# Antibody Fv variants against a Planotetraspora DUF302 domain-containing protein

Target, the DUF302 domain-containing protein: MSDLEKRISAYGHAETVRRLEQEIGSRGATIYGRVDHAANAVSAGMRMPPTVVLIFGNPRGGTLIMQSAPAAAYDLPLRVLVREAGPEVLVEYRRPELLAAAFGLTAEAVAPLHVIDEIVLAATAPPSPEGRD

Starting Fv, with each chain numbered sequentially (H: heavy, L: light, target residues unprefixed): VH: DVQLQESGPSLVKPSQTLSLTCSVTGDSISTKSWSWIRKFPGNRLEYMGYVNSDGRPSYNPSLKSRISITRDTSKNQYYLDLNSVTTEDTATYYCANYFNFYWGQGTLVTVSA VL: DIVLTQSPATLSVTPGNSVSLSCRASQSIGKLLHWYQQKSHESPRLLIKYAVARESGIPSRFSGSGSGTDFTLSINSVETEDFGMYFCQQRQSLLRTFGGGTKLEIK

None of these antibodies has been made or assayed, so all structures and binding effects are predictions.

## CDR-L2 beside A107 and E108

The first mutant, L:V52N, is predicted to bind far more weakly than the starting design, which serves as the template. In CDR-L2, L:V52 rests against A107 and E108 on a target helix. With asparagine there, the complex has no reliable pose from which to read new contacts. A polar amide is probably a poor partner for the alanine methyl and the aliphatic stem of the glutamate.

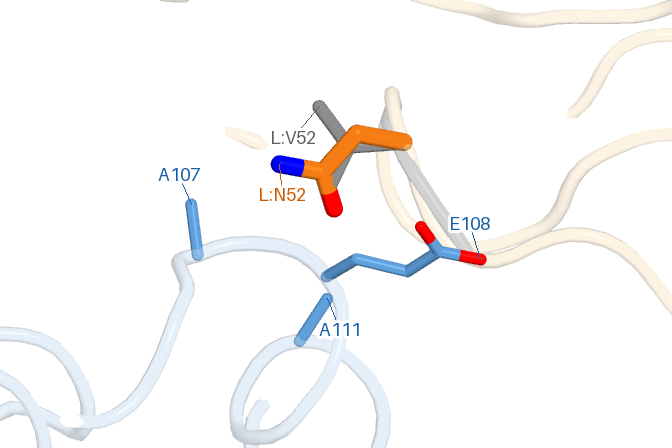
L:V52N overlaid on the template's pose near A107, E108 and A111, with the old side chain gray, the new one orange and target residues blue. These views use one predicted model apiece and draw its polar contacts as dashes; the discussion ignores those that don't recur across predictions.

Combining H:S58N with L:V52K sharply decreases predicted affinity. H:S58 in CDR-H2 only grazes S128 in the template, and the mutant cannot be placed with confidence. Lysine might look like a partner for E108, but it also removes the valine's nonpolar contact. That would fit the asparagine result, although H:S58N may share the blame. The template is unchanged.

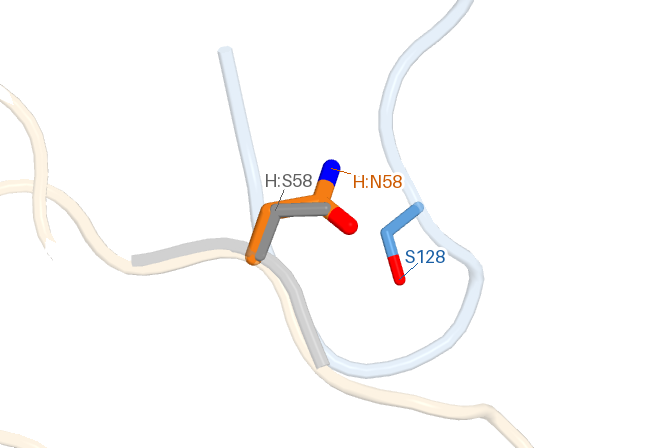
H:S58N overlaid on the template's pose, next to S128.

## The heavy chain along E23 to R27

Two CDR-H2 changes, H:Y50R and H:G55D, are predicted to boost binding greatly. H:Y50 has no consistent contact, whereas the arginine forms a salt bridge with E23, despite lying near the positive R27. Position H:55 makes no lasting contact as either residue.

The surroundings adjust too. H:S33 gains a backbone-to-backbone hydrogen bond with S26, while H:Y98 settles against S26 and shifts its hydrogen bond to the backbone of R27. Contacts of H:F99 with E118 and L:L94 with L121 disappear. The new salt bridge is the likeliest source of the gain, though the changes are not tested separately. Both enter the template.

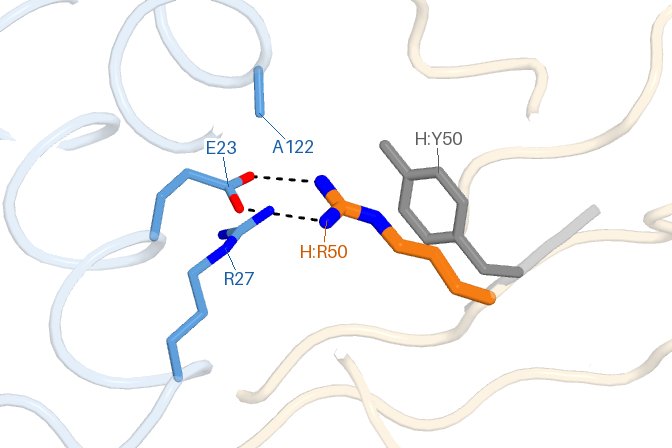
H:Y50R with target residues E23, R27 and A122.

With H:Y98F and L:R54P, predicted affinity decreases steeply. H:Y98 in CDR-H3 lies against S26 and R27 and hydrogen-bonds to the R27 backbone; phenylalanine, lacking the hydroxyl, keeps none of this. H:F99 picks up S26 but lets go of V115. In CDR-L2, proline loses the faint contact of L:R54 with E108 and may also constrain the backbone. Either change could be responsible, and neither is kept.

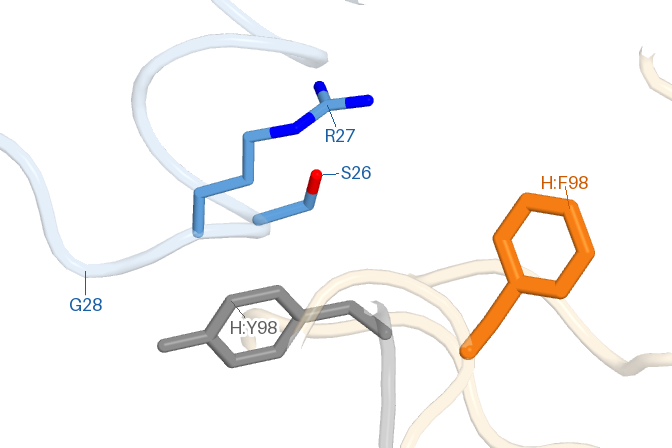
H:Y98F beside S26, R27 and G28.

## The light chain along D117 to L121

The mutant L:L32I is predicted to bind much more weakly. Leucine at this CDR-L1 position fits against D117 and E118, and the isoleucine mutant yields no trustworthy pose. The two residues are equal in size and similarly hydrophobic, which points to shape: branching next to the backbone may keep isoleucine from lying against the helix. Leucine stays.

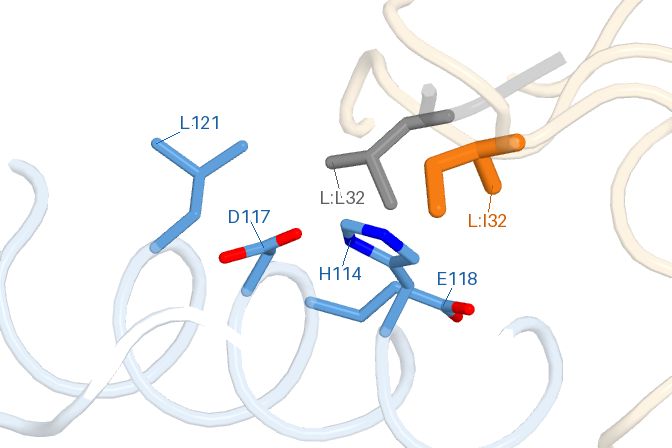
L:L32I with H114, D117, E118 and L121.

Predicted affinity increases with L:Q92R in CDR-L3. The glutamine only brushes R7 and L121, while the arginine makes real contact with L121, presumably through its long aliphatic stem. This seems to outweigh placing a positive charge near R7. It also comes despite H:D54 losing its packing on Q22, and H:Y98 losing both S26 and its hydrogen bond to the R27 backbone. L:R92 joins the template.

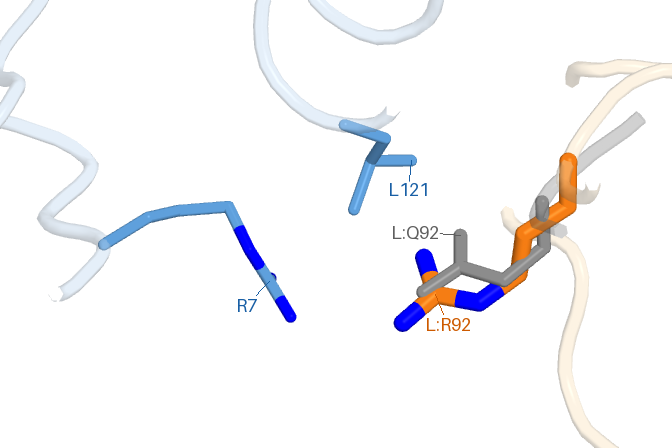
L:Q92R between R7 and L121.

## Charged and aromatic residues across the interface

H:D54Y is predicted to diminish binding severely. In the current template, this CDR-H2 aspartate forms a salt bridge with R18. Tyrosine gives that up to lie against Q22, and the neighboring H:S53 loses its hydrogen bond to Q22. L:L32 also comes away from E118. H:F99 regains V115 and H:R56 moves clear of the like-charged R18, but these do not appear to make up for the lost polar contacts. The aspartate is retained.

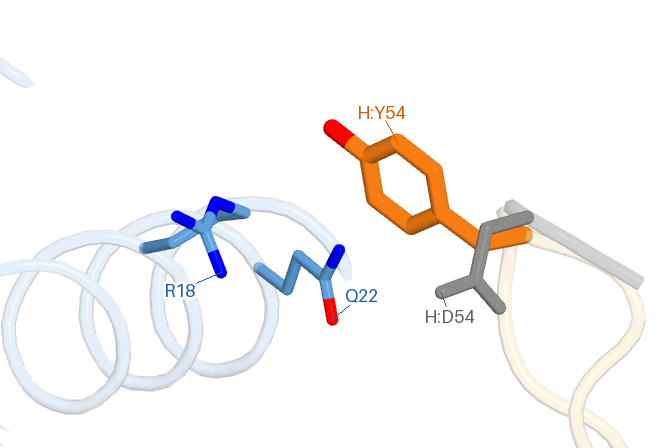
H:D54Y near R18 and Q22.

The pair H:R50Y and L:R96Y brings a large decrease in predicted affinity. In the template, H:R50 is paired with E23, and L:R96 in CDR-L3 with E118. Tyrosine can form neither salt bridge, and no dependable pose emerges. Any relief from taking the charge of L:R96 away from R27 is apparently too small to compensate. The cost cannot be divided between the changes, and both arginines remain.

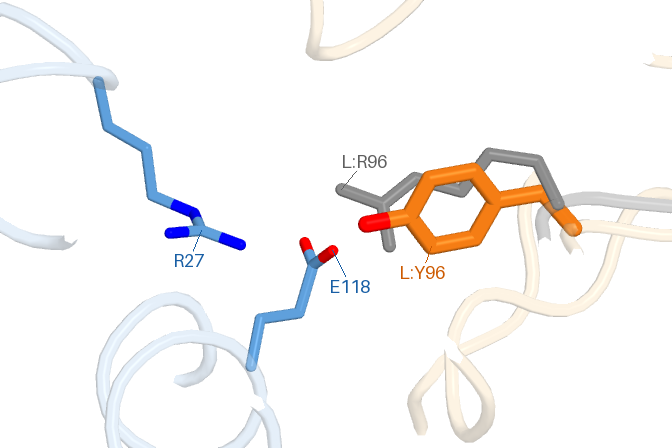
L:R96Y with R27 and E118.

A mutant carrying H:F99I and L:K31A is predicted to bind more tightly. By this stage H:F99 in CDR-H3 has no persistent contact, and isoleucine brings the position back against R27. In CDR-L1, alanine touches H114 just as the lysine does, so that contact needs neither length nor charge. Better packing on R27 could explain the gain, as could shedding a flexible, charged side chain. Both changes are carried forward.

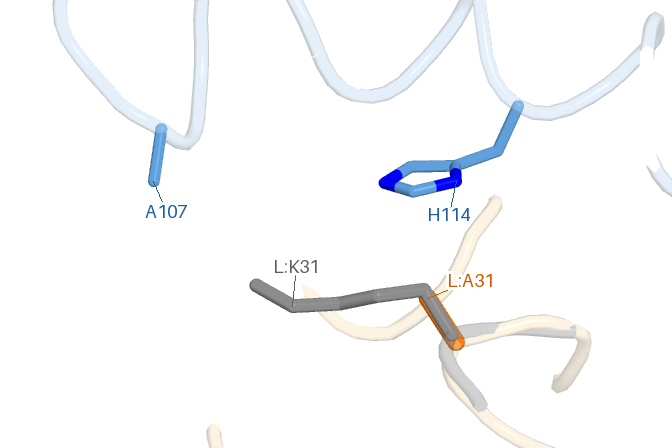
L:K31A alongside A107 and H114.

## Around S26, R27 and neighboring patches

H:Y98R together with L:R96Y leaves predicted affinity about level. Where H:Y98 lies against R27, the arginine forms a salt bridge with E23 but brings its charge close to R27. L:Y96 has no regular contact, so the L:R96 bridge to E118 is gone, along with its own proximity to R27.

The pose shifts. H:S33 loses its hydrogen bonds to S26, H:K32 moves from G28 to S26, H:I99 reaches S26, and L:V52 gains contact with E108. Gains and losses may simply cancel. L:R96Y is thus tolerable here, where H:R50 is present and H:R98 is added. The template stays as it is.

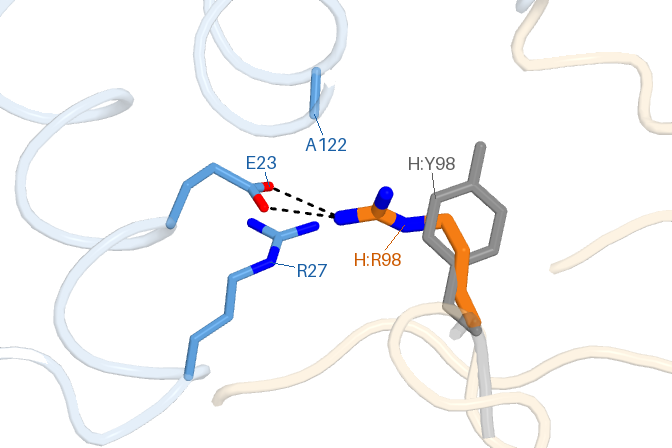
H:Y98R with E23, R27 and A122, the template overlaid on the mutant's pose.

For H:Y98I with L:A53F, the prediction is much weaker binding. The template has H:Y98 against R27 and L:A53 in CDR-L2 against P112, while the mutant has no well-defined pose. A phenyl ring may not fit where a methyl group meets the proline, and isoleucine may cover R27 less well than tyrosine. The two effects cannot be separated, and both changes are dropped.

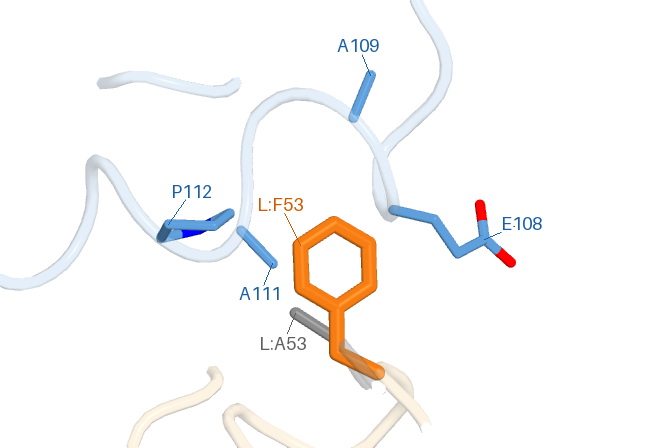
L:A53F near E108, A109, A111 and P112.

H:S33R in CDR-H1 decreases predicted affinity. The serine sits against S26 and hydrogen-bonds to it, including backbone to backbone. Arginine still touches S26 and gains a salt bridge with E23, but those hydrogen bonds vanish. Meanwhile H:R50 loses its own bridge to E23, and H:K32 leaves G28. The new arginine seems merely to take over an acid that already has a partner, at the expense of the serine's close fit. H:S33 is kept.

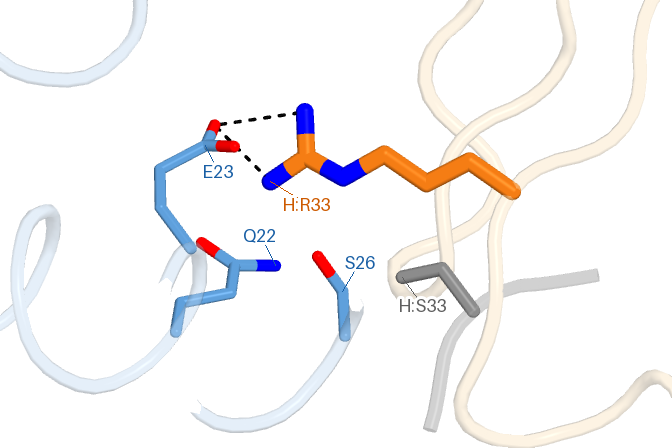
H:S33R with Q22, E23 and S26.

Predicted binding is essentially unchanged by H:K32S plus L:L94Y. Serine in CDR-H1 trades the lysine's contact with G28 for glancing ones with G25, S26 and G28. In CDR-L3, tyrosine meets S128 where leucine meets A122. The H:S53 hydrogen bond to Q22 and the contact of framework residue L:K49 with P112 also lapse. Either these contacts matter little or the new ones offset them. Neither change is adopted.

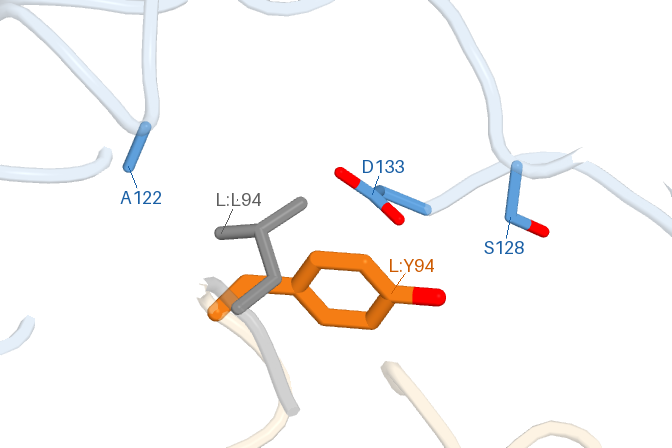
L:L94Y among A122, S128 and D133.

## CDR-L2 and CDR-L3 along A107 to A122

L:V52L with L:R92Y is predicted to boost binding. In this template L:V52 only skims A107, E108 and A111, and the longer leucine packs against A107 and E108. Set beside the asparagine and lysine mutants, this suggests that the position suits a nonpolar side chain with enough reach. Tyrosine at L:92 keeps the arginine's contact with L121 without carrying a charge. Either change may supply the gain, and both pass into the template.

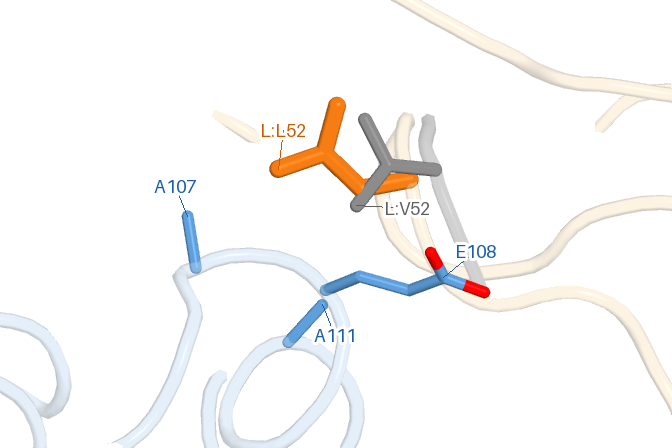
L:V52L facing A107, E108 and A111.

The combination of L:Y92F and L:L94E makes little difference to predicted affinity. Phenylalanine lies against L121 just as tyrosine does, suggesting that the hydroxyl is dispensable there. Glutamate loses the contact of L:L94 with A122 and finds no stable replacement. As with the earlier tyrosine at L:94, that contact seems to count for little. The template carries on unaltered.

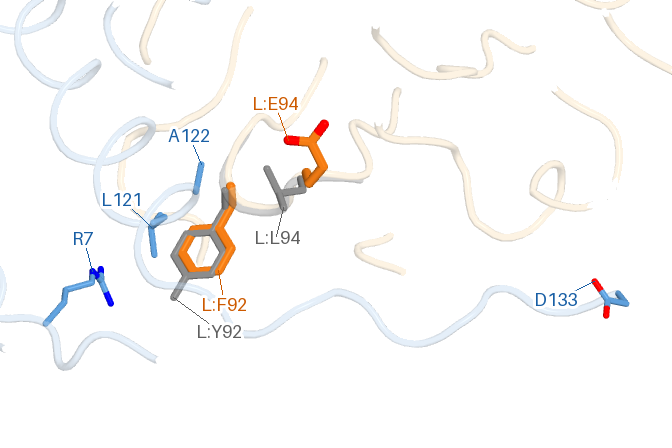
L:Y92F and L:L94E with R7, L121, A122 and D133.

H:D54T with L:Y50H is predicted to bind far more weakly. H:D54 now makes only slight contact with Q22, and threonine makes none that lasts. The larger loss of contact is in CDR-L2, where L:Y50 spreads over A111, P112, H114 and V115 and hydrogen-bonds to E118. The smaller histidine hardly reaches E118 and keeps nothing else. L:R96 also loses its salt bridge to E118, and H:S33 its packing on S26. The tyrosine's removal is the more likely cause, though it is not tested alone. Both changes are discarded.

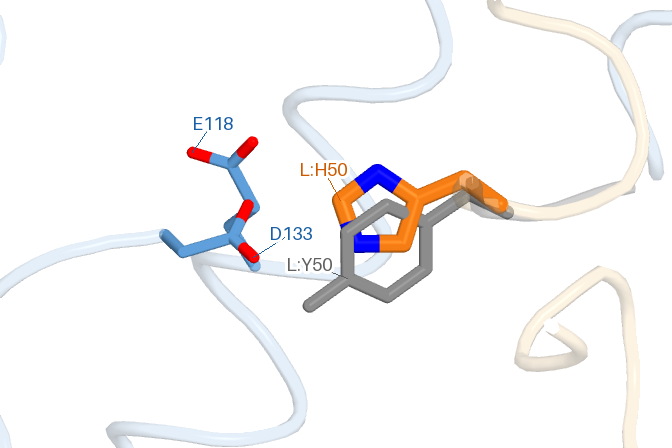
L:Y50H with E118 and D133, the template overlaid on the mutant's pose.

## The resulting interface

The best design is the template produced by L:V52L and L:R92Y. Relative to the start, it carries H:Y50R, H:G55D, H:F99I, L:K31A, L:V52L and L:Q92Y. It is predicted to bind far more tightly than the starting Fv, and its interface is modelled with confidence.

Final Fv: VH: DVQLQESGPSLVKPSQTLSLTCSVTGDSISTKSWSWIRKFPGNRLEYMGRVNSDDRPSYNPSLKSRISITRDTSKNQYYLDLNSVTTEDTATYYCANYINFYWGQGTLVTVSA VL: DIVLTQSPATLSVTPGNSVSLSCRASQSIGALLHWYQQKSHESPRLLIKYALARESGIPSRFSGSGSGTDFTLSINSVETEDFGMYFCQQRYSLLRTFGGGTKLEIK

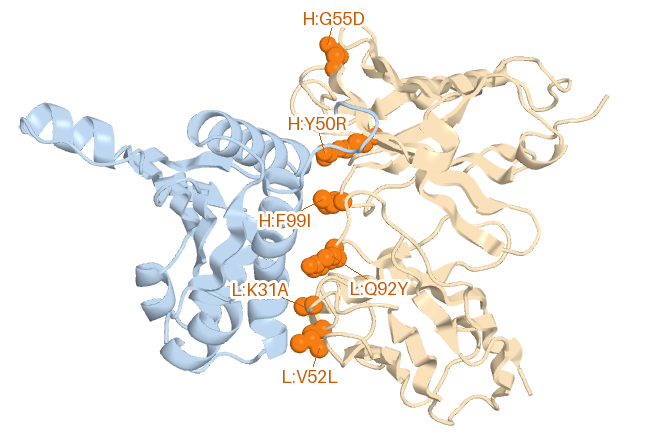
The whole final complex, with the target pale blue, the binder pale orange and side chains that differ from the start as orange spheres.

On the stretch from R18 to R27, the predictions favor arginine at H:50 to pair with E23, and serine at H:33 to hydrogen-bond with S26. H:Y98 and H:I99 cover R27, and H:S53 hydrogen-bonds to Q22. Aspartate fares better than tyrosine at H:54, although its salt bridge to R18 is not present in every template.

On the stretch from A107 to A122, they favor tyrosine at L:50, covering the patch around P112 and hydrogen-bonding to E118, with L:R91 and L:R96 supplying salt bridges to the same glutamate. Nonpolar side chains of the proper size and shape go around this core: leucine at L:32 and L:52, and alanine at L:31 and L:53. L:92 needs a side chain that reaches L121, such as an aromatic ring. H:32 and L:94 appear more permissive.

The predictions argue against asparagine at L:52, isoleucine at L:32, and an arginine at H:33 competing for E23. With less certainty, because the changes come in pairs, they also disfavor lysine at L:52, histidine at L:50, bulk at L:53, phenylalanine or isoleucine at H:98, and removing H:R50 and L:R96 together.